Student: The target is an HTH MarR-type domain-containing protein from Levilactobacillus, possibly just one domain of it, and the binder is a nanobody.

Target sequence: MVKHEQLQELTRIYGLVTQCYNQPLAELSLNLPQCQLLTYVAGEELSVAQAAQKLGFSATRTSNLVVDLCKRGYLSQRVATKDRRRRYLTLTVLGQKKLDLIQKKLPATLDATLQQLQRAGE

Starting nanobody: QLQLVESGGGLVQAGGSMRLSCAASGSDSGYVFGWHRQAPGKQRELVAAIYEEDGASDDSVKGRFTISRDNTKNTVYLQMNSLKVEDTAVYYCARPGDEGGLPEYWGQGTQVTVSS

Predicted starting complex, target first:
Amino acid sequence: MVKHEQLQELTRIYGLVTQCYNQPLAELSLNLPQCQLLTYVAGEELSVAQAAQKLGFSATRTSNLVVDLCKRGYLSQRVATKDRRRRYLTLTVLGQKKLDLIQKKLPATLDATLQQLQRAGE
Amino acid sequence: QLQLVESGGGLVQAGGSMRLSCAASGSDSGYVFGWHRQAPGKQRELVAAIYEEDGASDDSVKGRFTISRDNTKNTVYLQMNSLKVEDTAVYYCARPGDEGGLPEYWGQGTQVTVSS
């Protein structure tokens, strides 16, 4: 059972993260789940199921994010060469540009925010 | 039915500039548009893509080509600067189907020839 202190700390951590992202993402017409999905896909080859696991979302919610980002041209799905039943997500040229823009718009005080998160983990 | 019509191609000297236009036969805001090119003996390749106001160019032409759109004319543009002989190709405007993915609708293409 989660203690009250653990709930308060999780809420504080979430607040710090959203404070970093809210305005930059709104200016780019993105929300945090969309940004997370783009970030994960840029870092490694993922199926939709693996992306759902990393996001902590249902398969349906993740699939809806994937469909939306594919329609916007930020993601594409490809068939794996070893197993044609397997599909993995790839970042497009537009998707990479969106990530680059997010990086440029994140607050200059990001290091201070990351330090606060590191101290909370102690 | 969606139709895409390219215009603006022709002959240009190396170092010159040219702007291609792609007129869509209806309002297609909310879809990705792409410019592709095919040089003689080569595979067709993506040059630039745009979604709403978000445009990006492939690394092979980055810094020289800019994609844009005019919402009032349902038209997508490709501004090509500092043209090189290697940019000689047929340029195609393309859009995916309603579900996204690979290009489904293509224009007829416009020839761009860059002379030295």
């Amino acid at each position: 059972m989660v203690k009250h202190e653990q709930l308060q700390e999780l809420t504080r951590i979430y607040g710090l993260v959203t404070q970093c992202y809210n305005q930059p993402l709104a200016e780019l017409s993105l929300n945090l789940p969309q940004c997370q999905l783009l970030t994960y896909v840029a870092g490694e080859e993922l199926s939709v199921a693996q992306a759902a696991q990393k996001l902590g979302f249902s398969a349906t919610r993740t699939s809806n994010l994937v469909v939306d980002l594919c329609k916007r041209g930020y993601l594409s799905q490809r068939v794996a060469t070893k197993d044609r039943r397997r599909r993995y997500l790839t970042l497009t040229v537009l998707g990479q540009k969106k990530l680059d823009l997010i990086q440029k718009k994140l607050p200059a005080t990001l290091d201070a925010t990351l330090q606060q998160l590191q101290r909370a983990g102690e | 039915q969606l139709q895409l019509v390219e215009s603006g191609g022709g002959l240009v000297q190396a170092g010159g500039s040219m702007r291609l236009s792609c007129a869509a036969s209806g309002s297609d805001s909310g879809y990705v548009f792409g410019w592709h090119r095919q040089a003689p003996g080569k595979q067709r390749e993506l040059v630039a893509a745009i979604y709403e106001e978000d445009g990006a160019s492939d690394d092979s032409v980055k810094g020289r080509f800019t994609i844009s759109r005019d919402n009032t004319k349902n038209t997508v543009y490709l501004q090509m600067n500092s043209l090189k002989v290697e940019d000689t190709a047929v340029y195609y405007c393309a859009r995916p189907g309603d579900e996204g993915g690979l290009p489904e609708y293509w224009g007829q293409g416009t020839q761009v020839t860059v002379s030295s």

Where do they meet?

Tutor: The target's site centres on a helix ending in Lys71 and Arg72, the loop and strand that follow, and another helix carrying Val93, Leu94, Lys97 and Lys98. It is rich in positive charge, with some hydrophobic surface. All structures and binding changes here are computed, and none is confirmed by measurement. Substitutions are always in the binder, and numbering is sequential along each chain, following no antibody scheme.

Student: Would you expect glycine 30 to aspartate, with aspartate 54 to glutamate, to help the binder engage the target?

Tutor: No, the pair should hinder engagement. Gly30 in CDR1 only grazes the target's Lys71, while Asp54 in CDR2 hydrogen-bonds to its Tyr74 and forms a salt bridge with its Lys98. The variant cannot be placed reliably. Glutamate keeps the charge but may be too long, though either substitution could be responsible.

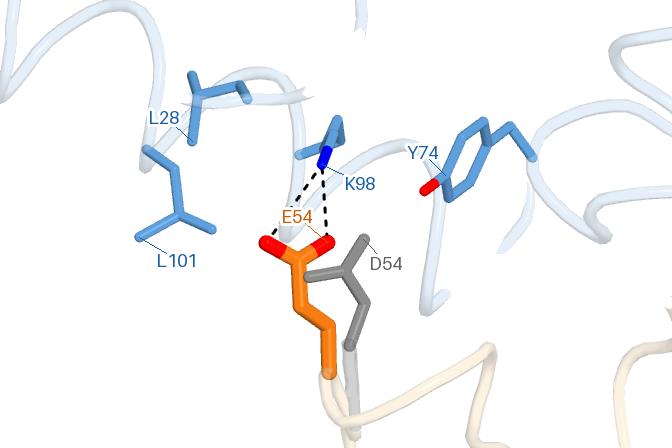
Aspartate 54 to glutamate, with the old side chain gray, the new one orange, and target residues including Tyr74 and Lys98 blue. Each close-up shows one of several predicted models, with close polar atoms joined by dashes; the description keeps to bonds found in a majority of the models.

Student: Would aspartate 54 to leucine strengthen the binder's grip?

Tutor: No, the predicted grip is far weaker, and no convincing pose emerges. Leucine is branched like aspartate, but its side chain can neither hydrogen-bond to the target's Tyr74 nor pair with Lys98, which probably explains the loss.

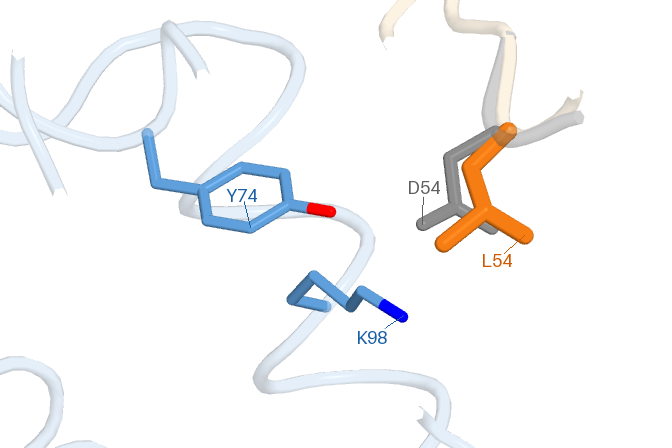
Aspartate 54 to leucine, overlaid on the earlier pose beside target Tyr74 and Lys98.

Student: I'm tempted to drop tyrosine 51 to isoleucine from the panel. Would I miss a better binder?

Tutor: No, drop it; predicted binding declines sharply. Tyr51 in CDR2 rests against the target's Arg72, and the variant's placement is uncertain. A flat ring suits an arginine neighbour, and the shorter, branched isoleucine may not supply that surface.

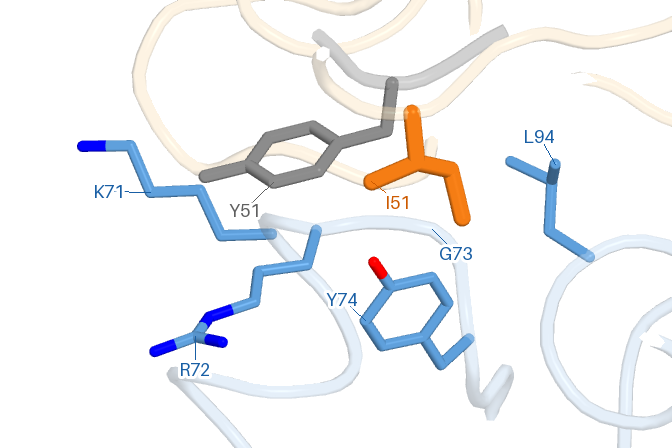
Tyrosine 51 to isoleucine, overlaid on the earlier pose near target Arg72 and Tyr74.

Student: Relative to the working design, would tyrosine 51 to phenylalanine be expected to raise or lower binding?

Tutor: Lower it, most likely, and by a lot. Phenylalanine keeps the ring that meets the target's Arg72, yet gives no dependable pose. This suggests the hydroxyl matters, although the contacts show no partner for it.

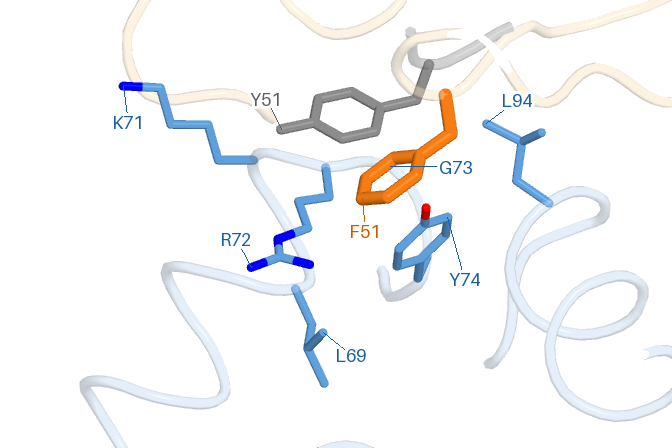
Tyrosine 51 to phenylalanine, overlaid on the earlier pose near target Arg72 and Leu94.

Student: Is the glycine 100 to histidine variant an upgrade or a downgrade?

Tutor: A predicted upgrade, and it becomes the working design. Gly100 in CDR3 only brushes the target's Cys70 and Lys71. His100 makes a backbone-to-backbone hydrogen bond with the target's strand residue Gln77 and lies against its Arg87. The ring adds packing surface, and replacing flexible glycine may also steady the loop.

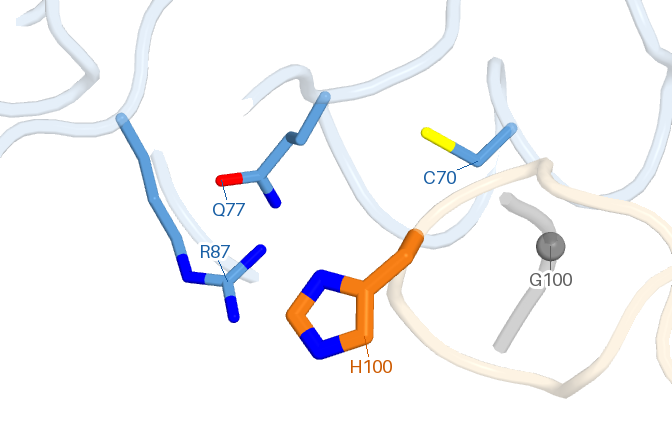
Glycine 100 to histidine, with the old binder overlaid on the new pose, near target Cys70, Gln77 and Arg87.

Student: Is tyrosine 51 to arginine predicted to strengthen or weaken binding?

Tutor: It is predicted to weaken it greatly, leaving no trustworthy pose. The ring against the target's Arg72 gives way to a positive charge, which that arginine would plausibly repel.

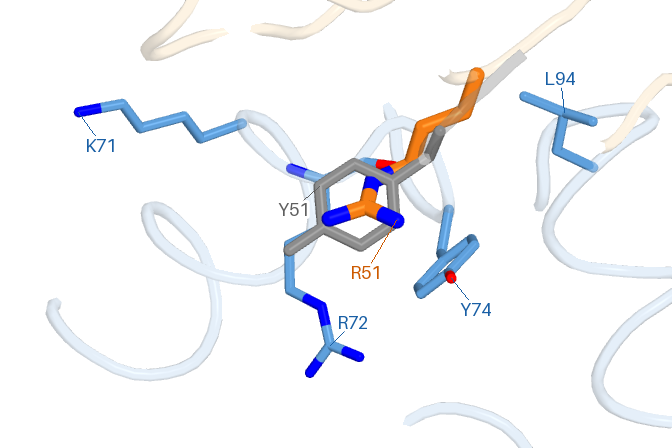
Tyrosine 51 to arginine, near target Lys71, Arg72 and Tyr74.

Student: Would you expect serine 57 to asparagine to help engagement?

Tutor: No, it should hinder it severely. Ser57 in CDR2 scarcely reaches the target's Val93, yet the variant has no clear placement. So slight a contact doesn't explain the result; perhaps the loop needs a small residue here.

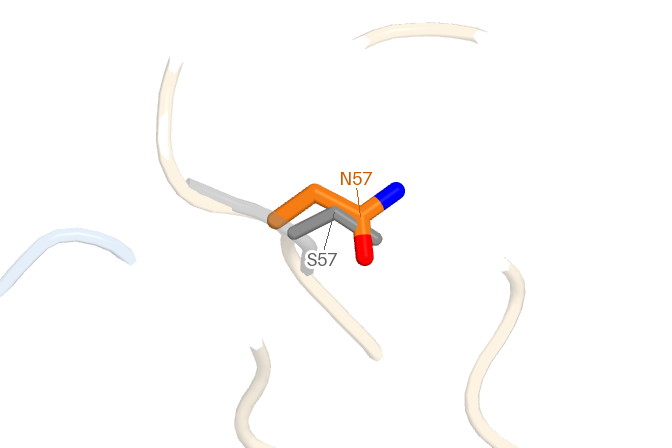
Serine 57 to asparagine, overlaid on the earlier pose, with no target residue close enough to draw.

Student: Would aspartate 54 to isoleucine, with histidine 100 to tryptophan, strengthen the grip?

Tutor: No, the modelled grip is much weaker and the pose unresolved. Isoleucine cannot make aspartate's polar links to the target's Tyr74 and Lys98, and tryptophan may be too bulky beside its Gln77 and Arg87. The two effects can't be separated.

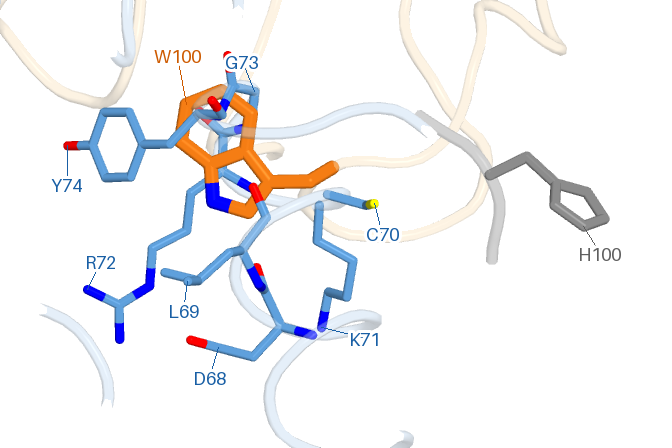
Histidine 100 to tryptophan, overlaid on the earlier pose near target Cys70, Lys71 and Arg72.

Student: I'm tempted to drop tyrosine 31 to glutamine. Would I miss a better binder?

Tutor: Yes, keep it; it is predicted to bind better and becomes the working design. Tyr31 in CDR1 leans on the target's Lys71, whereas Gln31 has no steady partner. Elsewhere, the binder's Leu46 and Ala56 gain packing on the target's Val93 and Lys97, respectively, and Gly101 gains a backbone hydrogen bond to its Ser76. The binder loses hydrogen bonds from Val32 to target Lys71 and from Asp54 to target Tyr74, along with His100's packing on Arg87. The benefit may therefore come from a shift in how the whole binder sits.

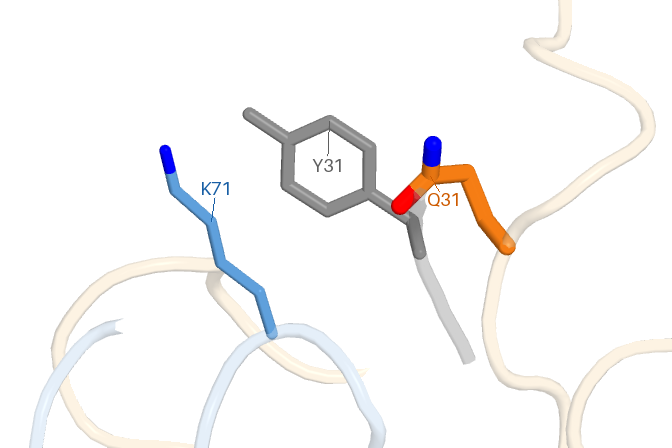
Tyrosine 31 to glutamine, beside target Lys71.

Student: Would glycine 101 to aspartate be expected to raise or lower binding?

Tutor: Most likely lower it, steeply. Gly101 in CDR3 has that backbone hydrogen bond to the target's Ser76, and with aspartate no credible pose appears. There may be little room for a side chain so near the strand.

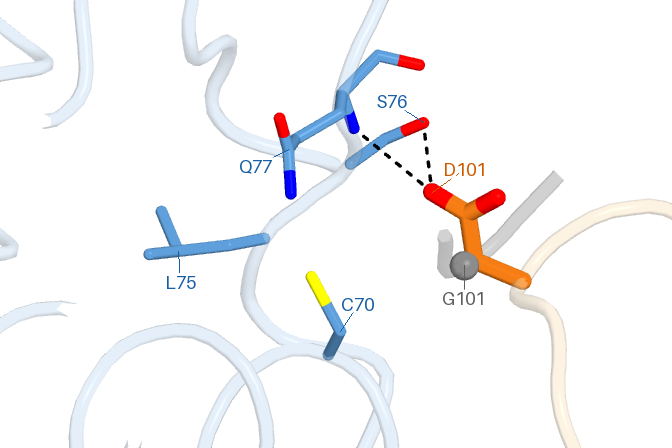
Glycine 101 to aspartate, near target Cys70, Leu75, Ser76 and Gln77.

Student: Is aspartate 98 to glutamate, with leucine 102 to isoleucine, an upgrade or a downgrade?

Tutor: Neither; it is a predicted sideways move and isn't carried forward. In CDR3, Glu98 keeps aspartate's packing on the target's Lys71 and adds a backbone-to-backbone hydrogen bond with it. Ile102 still meets the target's Arg78 but trades Ser76 for Gln77. Both substitutions conserve side-chain chemistry, which may be why little changes overall.

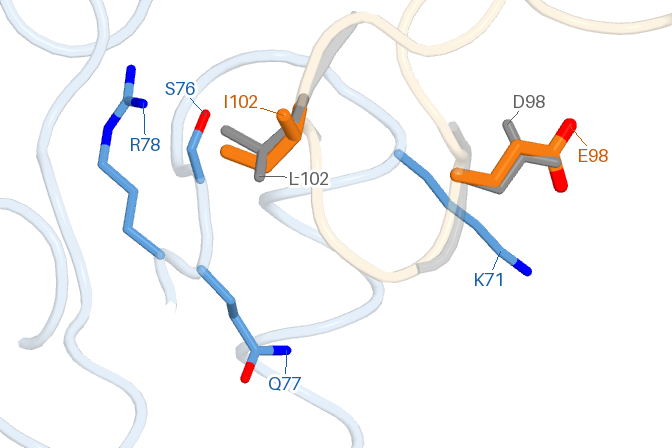
Aspartate 98 to glutamate and leucine 102 to isoleucine, with target Lys71, Ser76, Gln77 and Arg78.

Student: Is aspartate 54 to leucine, with glycine 101 to tyrosine, predicted to strengthen or weaken binding?

Tutor: Predicted to weaken it drastically, with no reliable pose. Leucine cannot keep the salt bridge to the target's Lys98, and tyrosine may crowd its Ser76. Since the leucine is damaging by itself, tyrosine's share is unknown.

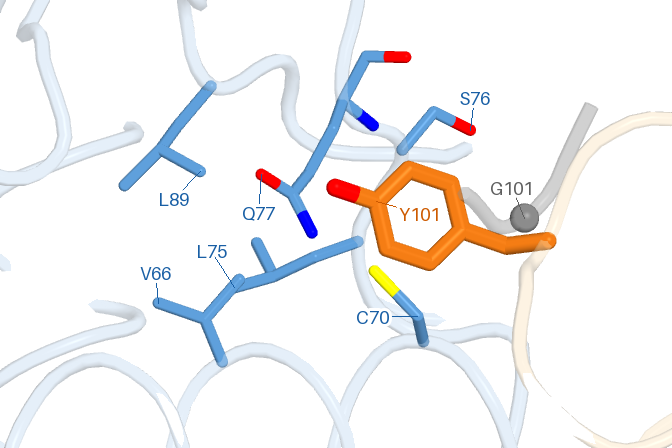
Glycine 101 to tyrosine, overlaid on the earlier pose near target Cys70, Leu75 and Ser76.

Student: Would you expect glutamine 31 to tyrosine, with glycine 55 to threonine, to help engagement?

Tutor: Yes, it should help, and this becomes the working design. Tyr31 again lies on the target's Lys71, and Thr55 in CDR2 keeps glycine's backbone hydrogen bond to its Lys97. The binder's Val32 and Asp54 recover their hydrogen bonds, and Asp54 adds packing on target Lys98. Meanwhile Leu46, Ala49 and Ala56 lose packing on the target's Val93, Leu94 and Lys97, respectively. Only Thr55 distinguishes this variant from the lower-ranked working design with Tyr31 and His100, so threonine probably helps, perhaps by steadying CDR2.

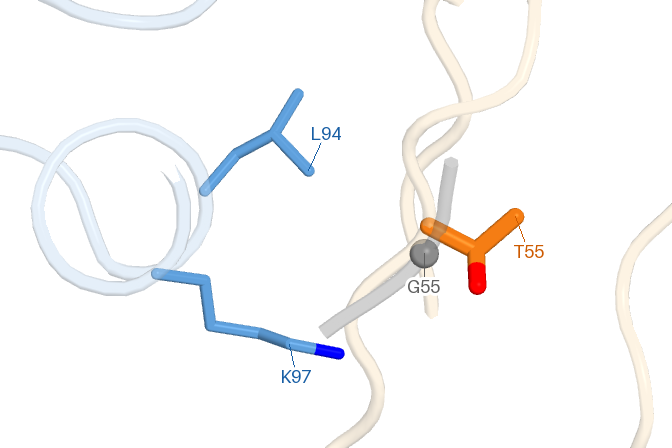
Glycine 55 to threonine, beside target Leu94 and Lys97.

Student: Would aspartate 54 to asparagine strengthen the grip?

Tutor: No, the computed grip is far weaker and the placement doubtful. Asp54 now sits against the target's Leu94 and Lys98, with both its salt bridge and its hydrogen bond to Tyr74. Asparagine has nearly the same shape and can hydrogen-bond, so the missing negative charge is the likeliest cause.

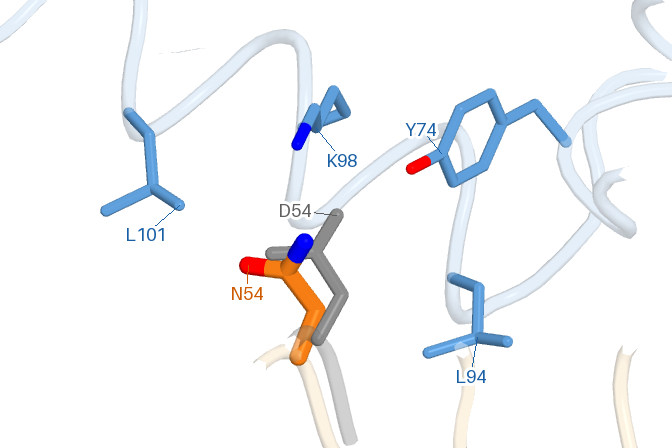
Aspartate 54 to asparagine, among target Tyr74, Leu94, Lys98 and Leu101.

Student: I'm tempted to drop tyrosine 51 to lysine. Would I miss a better binder?

Tutor: No, drop it; predicted binding falls heavily, and no firm pose is found. Lysine brings a positive charge toward the target's Arg72. Neutral replacements also fare badly, though, so losing tyrosine's particular fit may matter more than repulsion.

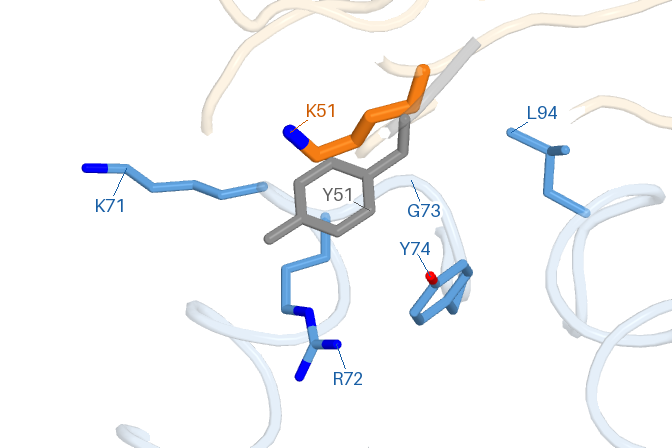
Tyrosine 51 to lysine, near target Lys71, Arg72 and Tyr74.

Student: Relative to the working design, would histidine 100 to glutamine, with glycine 101 to valine, raise or lower binding?

Tutor: The pair is expected to lower it greatly, and the complex is poorly defined. His100 engages the target's Gln77 and Arg87, while Gly101 now just skims its Cys70, Leu75 and Ser76. Losing the ring, crowding the strand with valine, or both could be responsible.

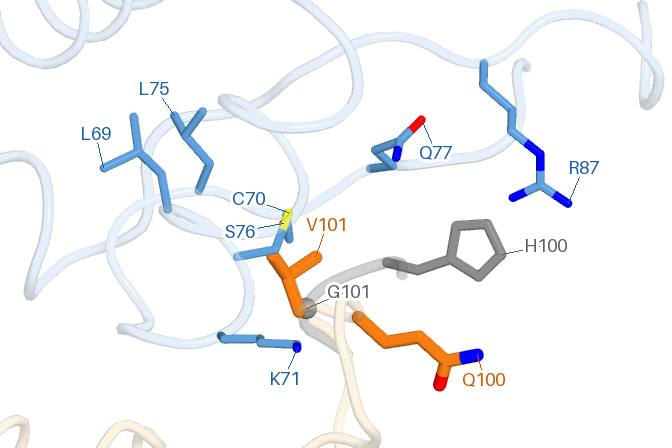
Histidine 100 to glutamine and glycine 101 to valine, overlaid on the earlier pose near target Ser76, Gln77 and Arg87.

Student: Is tyrosine 31 to proline, with glycine 101 to aspartate, an upgrade or a downgrade?

Tutor: A large predicted downgrade, without a convincing pose. Proline removes the aromatic ring from the target's Lys71 and may distort CDR1. Asp101 alone is already very costly in an earlier variant, so this says little about proline.

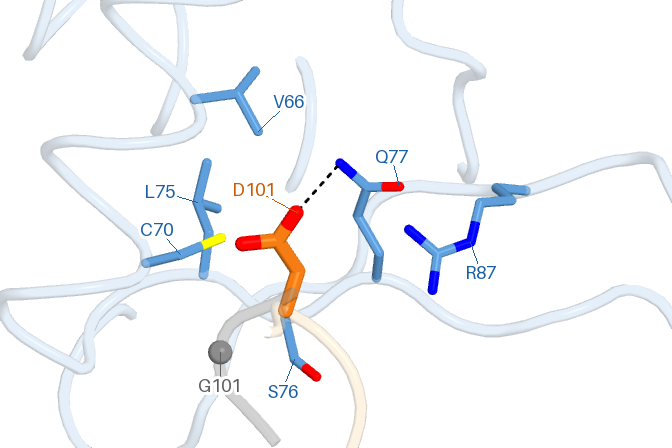
Glycine 101 to aspartate, near target Cys70, Ser76, Gln77 and Arg87.

Student: Is aspartate 98 to serine predicted to strengthen or weaken binding?

Tutor: Neither; predicted binding stays about the same, and Asp98 remains. It rests on the target's Lys71, whereas serine makes only glancing contact with Val67 and Lys71. Neither that packing nor the charge seems essential.

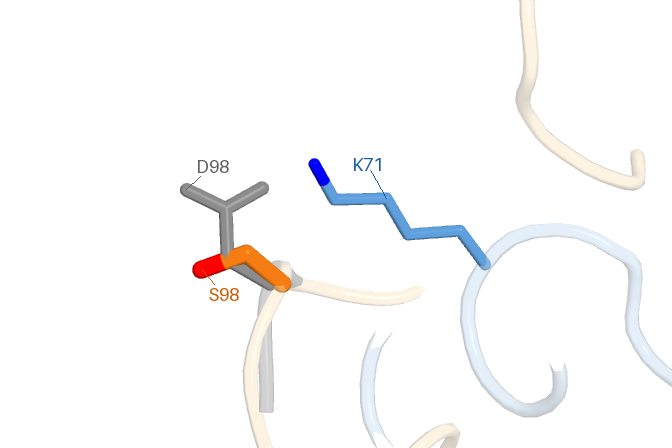
Aspartate 98 to serine, beside target Lys71.

Student: Would you expect valine 32 to glutamate to help engagement?

Tutor: No, it should hinder it badly. Val32 in CDR1 fits against the target's Arg72 and Gly73 and shares a backbone hydrogen bond with its Lys71. The variant cannot be positioned with confidence. Despite the positive charges nearby, this spot probably suits a compact, nonpolar side chain.

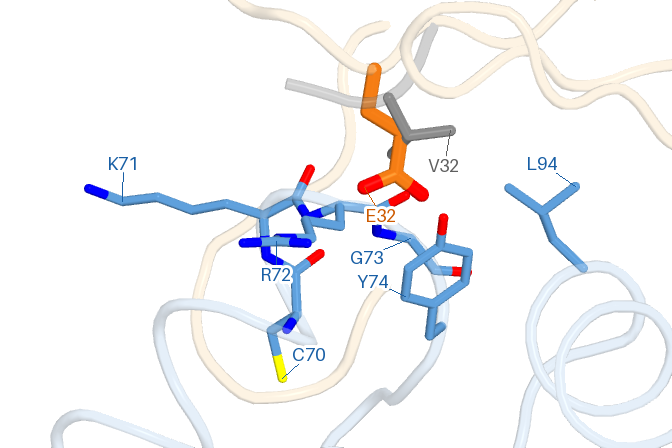
Valine 32 to glutamate, overlaid on the earlier pose near target Lys71, Arg72 and Gly73.

Student: Which design ranks highest overall?

Tutor: The one carrying glycine 55 to threonine and glycine 100 to histidine: QLQLVESGGGLVQAGGSMRLSCAASGSDSGYVFGWHRQAPGKQRELVAAIYEEDTASDDSVKGRFTISRDNTKNTVYLQMNSLKVEDTAVYYCARPGDEHGLPEYWGQGTQVTVSS

It is predicted to bind far better than the start, and its modelled interface is moderately confident.

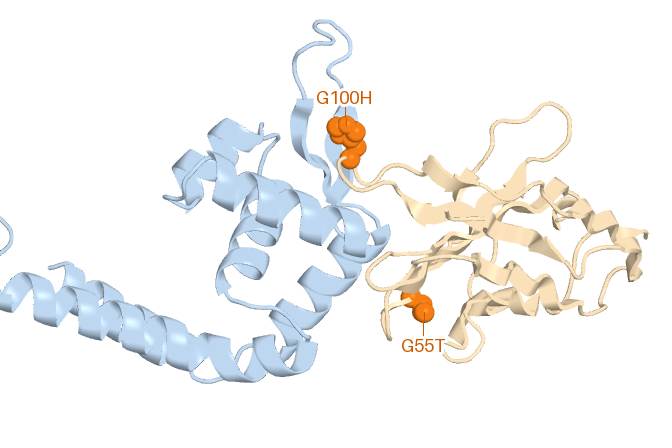
The whole final complex, with the target pale blue, the binder pale orange, and the side chains that differ from the start as orange spheres.

Student: So what does this target want from a binder?

Tutor: In CDR2, the predictions favor a short, negatively charged aspartate at 54, facing the target's Tyr74 and Lys98, and tyrosine at 51, hydroxyl included, against its Arg72. They also favor Thr55 beside the target's Lys97, and serine over asparagine at 57. In CDR1, they favor compact Val32 against the end of the target's helix, while position 31 accepts tyrosine or glutamine. In CDR3, they favor His100 against the target's Gln77 and Arg87, followed by glycine at 101; position 98 is more forgiving.

They argue against removing the charge at 54, replacing Tyr51, or putting acidic residues at 32 or 101 merely because the site is positive.